# Mutating a nanobody against SPTBN5

The surface covered in this exercise belonged to human spectrin beta chain, non-erythrocytic 5 (SPTBN5). It consisted mainly of strands rich in hydrophobic residues, bordered by loops bearing serines, prolines and a few charged side chains.

Target sequence: TPTMEGSLEFKQHLLPGGRQPSSSSWDSCRGNLQGSSLSLFLDERMAAEKVASIALLDLTGARCERLRGRHGRKHTFSLRLTSGAEILFAAPSEEQAESWWRALGSTAA

The binder was a 122-residue nanobody with this starting sequence: EVQVVESGGGLVQPGGSLRLSCAASGFTFSNYDYAMGWYRQAPGNQHERVAIITSGGSTNYPDSVKGRFTISRDNAKNTGYLQMNSLKSEDTAVYYCATRVDYTFSGILDYWGQGTQVTVSS

The two are predicted to dock like this:
Amino acid sequence: TPTMEGSLEFKQHLLPGGRQPSSSSWDSCRGNLQGSSLSLFLDERMAAEKVASIALLDLTGARCERLRGRHGRKHTFSLRLTSGAEILFAAPSEEQAESWWRALGSTAA
Amino acid sequence: EVQVVESGGGLVQPGGSLRLSCAASGFTFSNYDYAMGWYRQAPGNQHERVAIITSGGSTNYPDSVKGRFTISRDNAKNTGYLQMNSLKSEDTAVYYCATRVDYTFSGILDYWGQGTQVTVSS
């Protein structure tokens, strides 16, 4: 049973090693947090069937911060991985962004 | 190093068609579990995903292009494609190919091309 799941937009802000991507964009997904792992799926059906995830993120040692509407989206937070990669997320509402931030913060410790 | 290069952009009249190509190097589509997508950006706008295809062949499109755009790939040529039909002036943008190859559980790897201009104008 996932700790949390729901619709998100995401954007790669930094690559592993902290390098800037040559370009990056916001993309839609269904997020599924389970244990110390965050899985991103194309849509709700694929998330429910657990097929064709587009990313699996290990949250061990990760840092999660609220960004409060930066980078052209509202209700945002960031996830900085130990690799130096940083992914930005946007939730559909401020309440959902807060819920994600709290769930990710307690998992990343 | 993973690279992708777009081609096939150009000027086309409304109702016309274009086929964009995305040539990949530094990895082989058949050897990795990955996703490949097409994105576009018009001046003053954010990037919009217009198509995505997974290694398993599943595809997804936003409503703005559904039924008009088709993503595909040819693993033997290490090349992805975007067939764009019934083009409208609203489709004018720089089109980018991007691939998401997850080499580790530590992050998402995005590799983007330099873009190819598509202009739909009378």
């Amino acid at each position: 049973t996932p700790t949390m799941e729901g619709s998100l937009e995401f954007k790669q802000h930094l690559l592993p090693g902290g390098r800037q991507p040559s370009s990056s964009s916001w993309d839609s997904c269904r997020g599924n947090l389970q244990g110390s792992s965050l899985s991103l799926f194309l849509d709700e059906r694929m998330a429910a069937e657990k097929v064709a995830s587009i990313a699996l993120l290990d949250l061990t040692g990760a840092r999660c911060e609220r960004l409060r509407g930066r980078h052209g989206r509202k209700h945002t937070f960031s996830l900085r991985l130990t690799s130096g990669a940083e992914i930005l997320f946007a939730a559909p509402s401020e309440e959902q962004a807060e819920s994600w931030w709290r769930a990710l913060g307690s998992t990343a410790a | 190093e993973v690279q992708v290069v777009e081609s096939g952009g150009g000027l086309v009249q409304p109702g016309g068609s274009l086929r964009l190509s995305c040539a990949a190097s530094g990895f082989t589509f058949s050897n990795y579990d990955y996703a490949m997508g097409w994105y576009r950006q018009a001046p003053g706008n954010q990037h919009e995903r217009v198509a995505i295809i997974t290694s398993g062949g599943s595809t997804n499109y936003p409503d703005s292009v559904k039924g008009r755009f088709t993503i595909s790939r040819d693993n033997a040529k290490n090349t992805g494609y975007l067939q764009m039909n019934s083009l409208k002036s609203e489709d004018t943008a720089v089109y980018y190919c991007a691939t998401r190859v997850d080499y580790t559980f530590s992050g998402i790897l995005d590799y983007w091309g330099q873009g190819t201009q598509v202009t739909v104008s009378s």

Nothing was measured: every structure and outcome here was computed. Each trial mutated the incumbent, the best design so far, and was judged against it. Residues are numbered sequentially along each chain, and CDR1 to CDR3 are the binder's variable loops.

Trial 1. Ser106→Pro + Leu109→Trp, both in CDR3, was predicted to be neutral. Proline restricts a loop's backbone and tryptophan offers a broad aromatic face, but neither this variant nor the starting design found a reliable placement on the target. The starting design remained the incumbent.

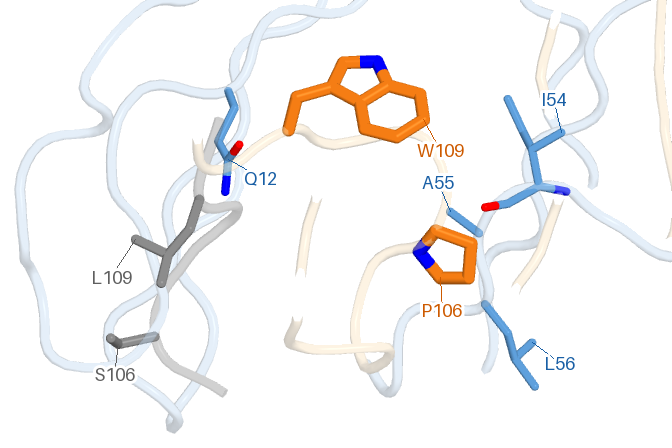
Ser106→Pro + Leu109→Trp near target Gln12, Ile54, Ala55 and Leu56, with old side chains gray, new ones orange and target residues blue. These views use one predicted model apiece and draw its polar contacts as dashes; only those that persist from model to model count as bonds in the text.

Trial 2. Asn60→Arg + Gly107→Phe, in CDR2 and CDR3 respectively, was predicted to leave binding as poor as before. Despite the added positive charge and aromatic ring, the binder's position stayed too uncertain for contacts to be read. Neither mutation was kept.

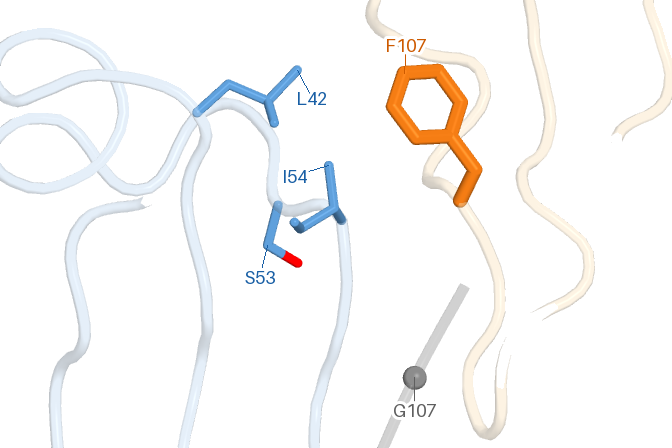
Gly107→Phe, shown with target Leu42, Ser53 and Ile54.

Trial 3. Asn31→Thr + Met36→Val + Ser106→His + Leu109→Trp, spanning CDR1 and CDR3, was predicted to improve binding greatly. The binder now had a defined position. Its His106 rested against target Ser83 and hydrogen-bonded to it through the backbone, while the backbone of Trp109 bonded to target Gln12. In CDR1, Thr31 and Val36 made no lasting contact. The gain could not be assigned to any single mutation here, and all four entered the new incumbent.

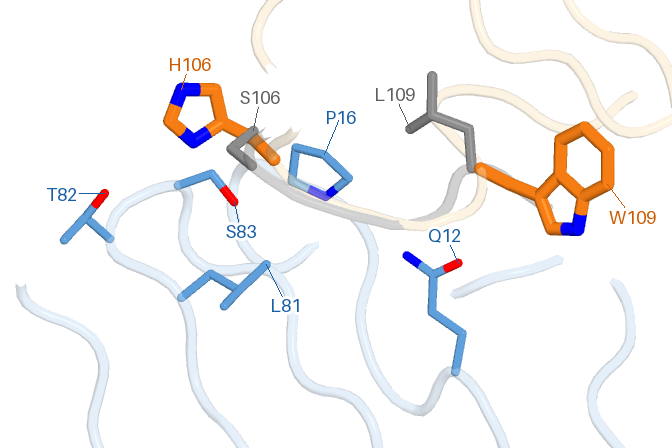
Ser106→His + Leu109→Trp, shown with target Gln12, Pro16 and Ser83.

Trial 4. Thr31→Asn + Val36→Met, which restored the original CDR1, was predicted to be slightly deleterious. Neither position engaged the target steadily before or after, so contacts did not explain the loss. Most of the earlier gain survived, which placed it mainly with the CDR3 pair. The incumbent kept Thr31 and Val36.

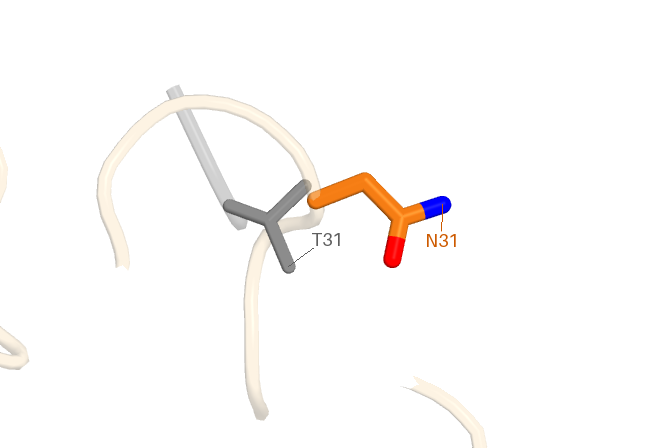
Thr31→Asn, with no target residue near enough to draw.

Trial 5. Ser58→Tyr + His106→Ser, in CDR2 and CDR3, was predicted to be neutral. Where Ser58 had grazed target Ala52, the longer tyrosine lay against Met46 and Ala52 and hydrogen-bonded to Asp43. Ser106 preserved the backbone bond to target Ser83 but lost histidine's packing there. Binder Tyr39 and Ile108 also gained contact with target Ser23 and Ala55, respectively. Gains and losses may have cancelled, and the incumbent stood.

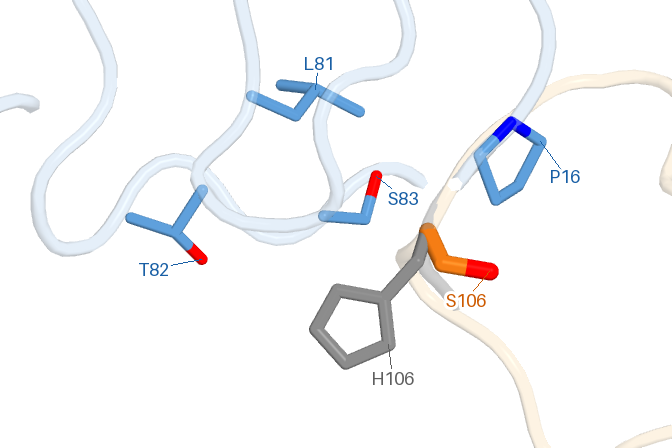
His106→Ser, shown with target Pro16, Leu81, Thr82 and Ser83.

Trial 6. Ala35→Ser + Ser58→Tyr + Pro62→Ala, in CDR1, CDR2 and the framework, was predicted to leave binding about the same. Tyr58 replaced serine's glancing contact with packing against target Arg45, Met46, Val51 and Ala52, plus a hydrogen bond to Arg45. Binder positions 35 and 62 still had no steady partner. Further contacts appeared elsewhere, yet the fuller interface brought no predicted advantage, and nothing was carried forward.

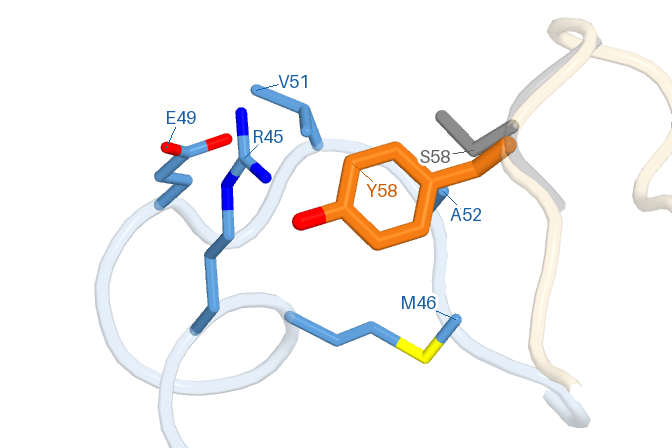
Ser58→Tyr, shown with target Arg45, Met46, Val51 and Ala52.

Trial 7. Thr31→Asn + Val36→Met + His106→Ala was predicted to impair binding severely. The binder lost its defined placement, and with it the contact with target Ser83. Only Ala106 distinguished this variant from trial 4, so it accounted for the additional loss in that background. Proline had also failed there in trial 1, whereas serine was tolerated in the different setting of trial 5. A polar side chain may suit this spot, although the backbone bond alone could not explain such a preference. The incumbent was retained.

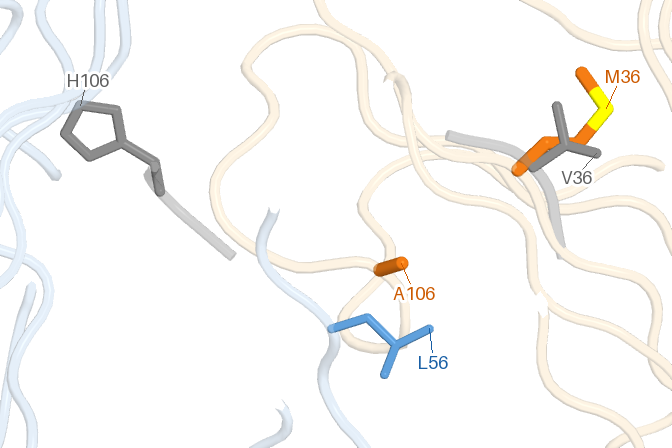
Val36→Met + His106→Ala, shown with target Leu56.

Trial 8. Thr54→Val + Ser58→Tyr, both in CDR2, was predicted to be beneficial. The old residues had only brushed the target loop around Ala52; both new ones packed against that alanine, and binder Ile108 gained contact with target Ile54. Valine replaces threonine's hydroxyl with a methyl group, plausibly a better match for a nonpolar neighbor. The neutral results of earlier Tyr58 variants pointed toward Val54 or the combination, but valine was not tested alone. Both mutations joined the incumbent.

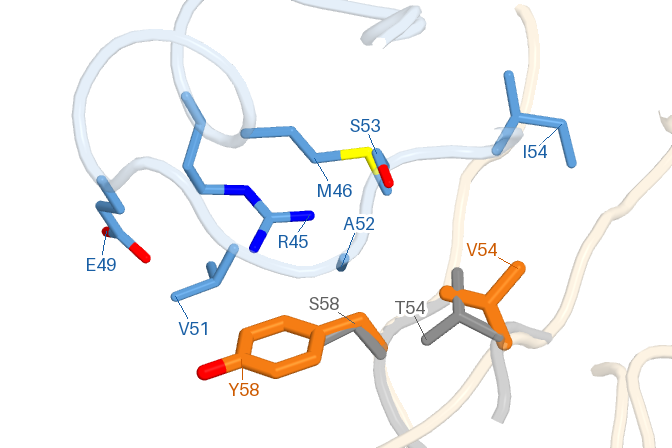
Thr54→Val + Ser58→Tyr, shown with target Met46, Ala52, Ser53 and Ile54.

Trial 9. Val101→Gly + His106→Arg, within CDR3, was predicted to be neutral. Arginine preserved histidine's packing and backbone bond at target Ser83 and also reached Pro16. However, it came close to target Arg19, and repulsion between the positive charges may have offset the extra packing. Binder position 101 had no persistent contact in either form. The incumbent did not change.

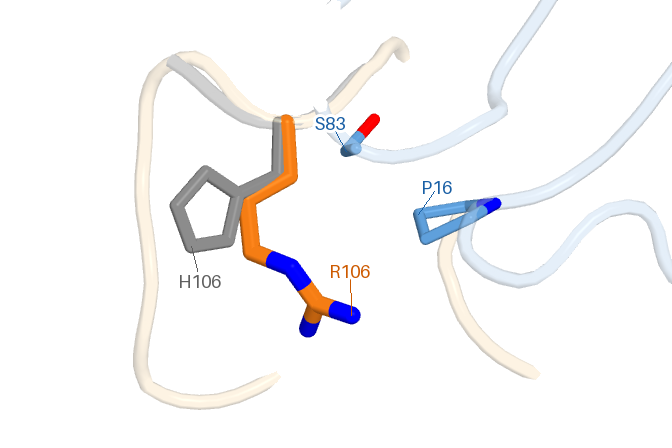
His106→Arg, shown with target Pro16 and Ser83.

Trial 10. Phe29→Leu + His106→Arg + Gly107→Ala, in CDR1 and CDR3, was predicted to improve binding slightly. Arg106 again held target Ser83 and added Pro16, this time without the close approach to Arg19. Gly107 had skimmed several target residues, whereas alanine, with its added methyl group, settled against Pro16. Binder Ile108 also reached target Leu40, while position 29 still made no steady contact. Closer packing around Pro16 may have helped, though the individual effects were not separated. This variant became the incumbent.

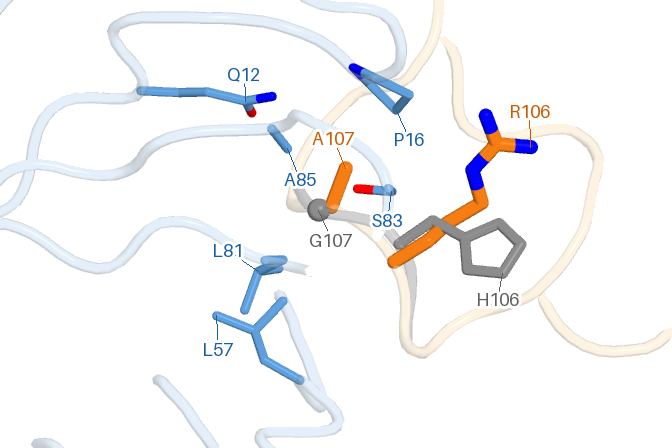
His106→Arg + Gly107→Ala, shown with target Gln12, Pro16, Leu57 and Ser83.

Trial 11. Thr28→Ser, removing a methyl group in CDR1, was predicted to be neutral. Neither residue touched the target consistently. Farther away, binder Phe105 gained a backbone bond with target Leu56, and Ile108 lost its packing against target Gln12. The mutation was set aside.

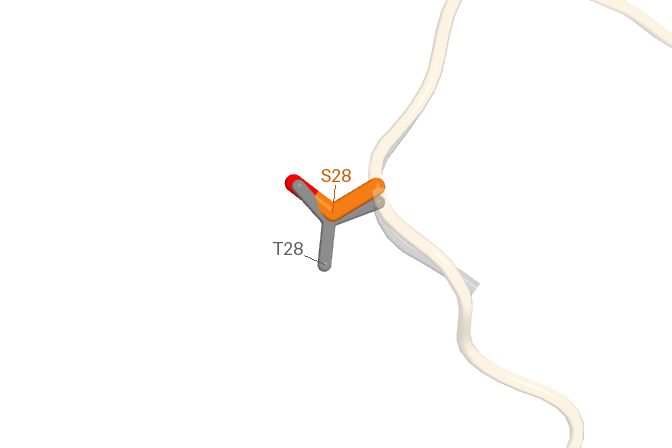
Thr28→Ser, with no target residue within drawing range.

Trial 12. Tyr103→Thr + Phe105→Tyr, both in CDR3, was predicted to make little difference to binding. Like phenylalanine, Tyr105 lay against target Leu56 and paired its backbone with that of Asp58; it also touched Leu57. Position 103 had no stable partner either way. Binder Tyr58 gained packing against target Met46, while Ile108 lost it against target Gln12. The incumbent stayed.

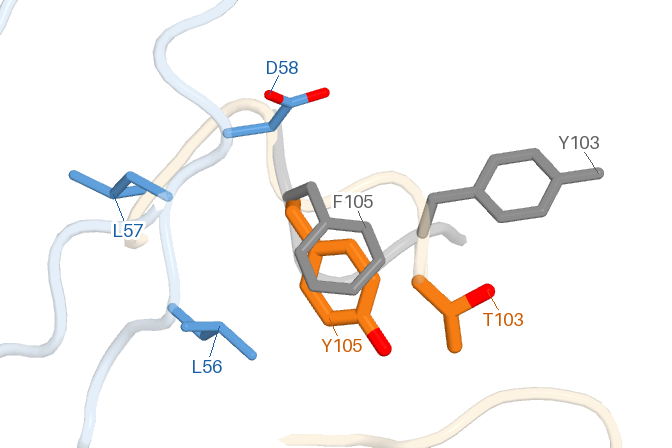
Tyr103→Thr + Phe105→Tyr, shown with target Leu56, Leu57 and Asp58.

Trial 13. Phe105→Tyr on its own was predicted to be neutral. The contact with target Leu56 and the backbone bond to Asp58 persisted, now with packing against Asp58 as well. The shared ring and backbone probably supplied what mattered along this strand, leaving the hydroxyl little to add. The incumbent kept Phe105.

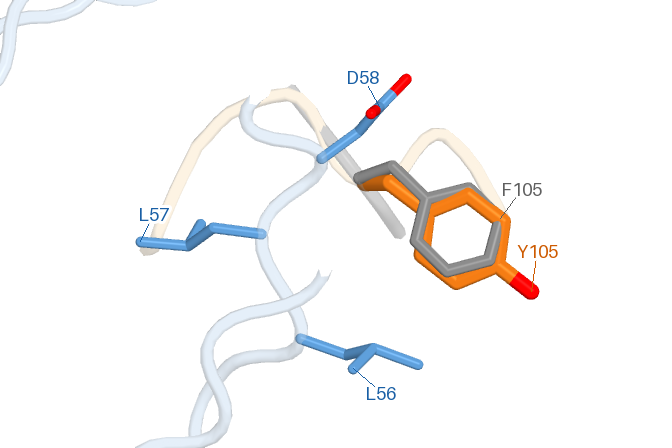
Phe105→Tyr, shown with target Leu56, Leu57 and Asp58.

Trial 14. Ile52→Thr + Phe105→Tyr, in CDR2 and CDR3, was predicted to leave binding essentially unchanged. The smaller, more polar Thr52 still met target Ile54, and Tyr105 added a backbone bond with target Leu56. Binder Val54 gained contact with target Ile54 as Ile108 lost it, and binder His47 lost its backbone bond to target Ser25. The contacts appeared merely redistributed, and neither mutation was adopted.

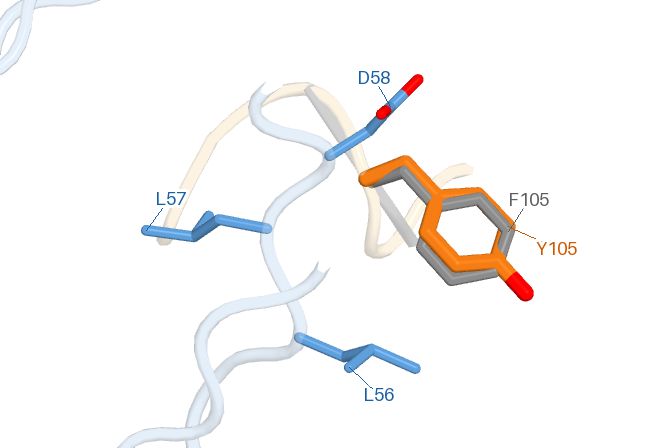
Phe105→Tyr beside target Leu56, Leu57 and Asp58.

Trial 15. Val54→Tyr + Tyr111→Gln, in CDR2 and CDR3, was predicted to be deleterious. Valine had packed against target Ala52; Tyr54 spread across Ala52, Ser53 and Ile54 and hydrogen-bonded to the Ala52 backbone. Gln111 traded tyrosine's packing against target Arg19 for a hydrogen bond. Framework contacts shifted, with binder Tyr39 bonding to target Asp27 and Arg49 leaving target Leu42, while Ile108 lost its packing against target Gln12. Extra bulk at position 54 may have nudged the binder, or the ring at 111 may have been missed. The incumbent was kept.

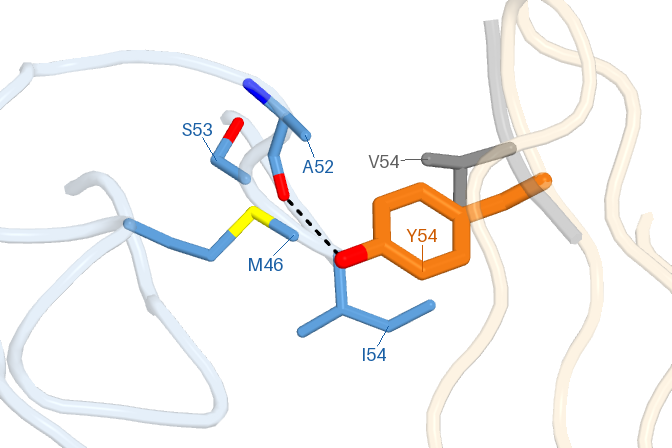
Val54→Tyr, shown with target Met46, Ala52, Ser53 and Ile54.

The best design overall came from trial 10 and was predicted to bind far better than the start. It carried Phe29→Leu + Asn31→Thr + Met36→Val + Thr54→Val + Ser58→Tyr + Ser106→Arg + Gly107→Ala + Leu109→Trp.

Final sequence: EVQVVESGGGLVQPGGSLRLSCAASGFTLSTYDYAVGWYRQAPGNQHERVAIIVSGGYTNYPDSVKGRFTISRDNAKNTGYLQMNSLKSEDTAVYYCATRVDYTFRAIWDYWGQGTQVTVSS

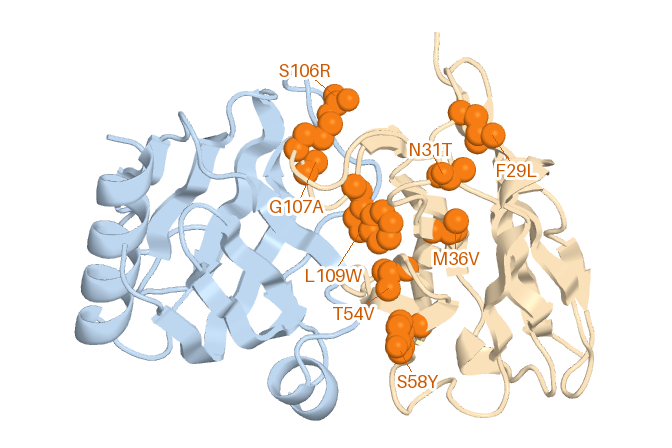
The final complex, with the target pale blue, the binder pale orange and side chains that differ from the start as orange spheres.

Against this target, the predictions favored a CDR3 that combined hydrophobic packing with backbone hydrogen bonds to target Gln12, Arg19, Asp58 and Ser83. At its center, the unmutated Ile108 nestled among target Phe10, Leu40, Ile54, Ala55 and Ile87. Around it, the favored designs had either phenylalanine or tyrosine at 105, histidine or arginine at 106, alanine at 107 against target Pro16, tryptophan at 109 against target Ile54, and tyrosine at 111 against target Arg19.

In CDR2, the predictions favored a compact, nonpolar Val54 together with an aromatic Tyr58 over target Ala52. The modelled interface also drew on framework residues that were never varied: Arg49 formed a salt bridge with target Asp27, while His47, Tyr96, Trp112 and Gly113 lined the target loop from Pro21 to Ser25.

The predictions argued against alanine or proline at binder position 106, at least with the original CDR1, and against pairing a bulky Tyr54 with Gln111. They also gave no reason to pursue extra contacts for their own sake, since several variants gained them without any computed benefit.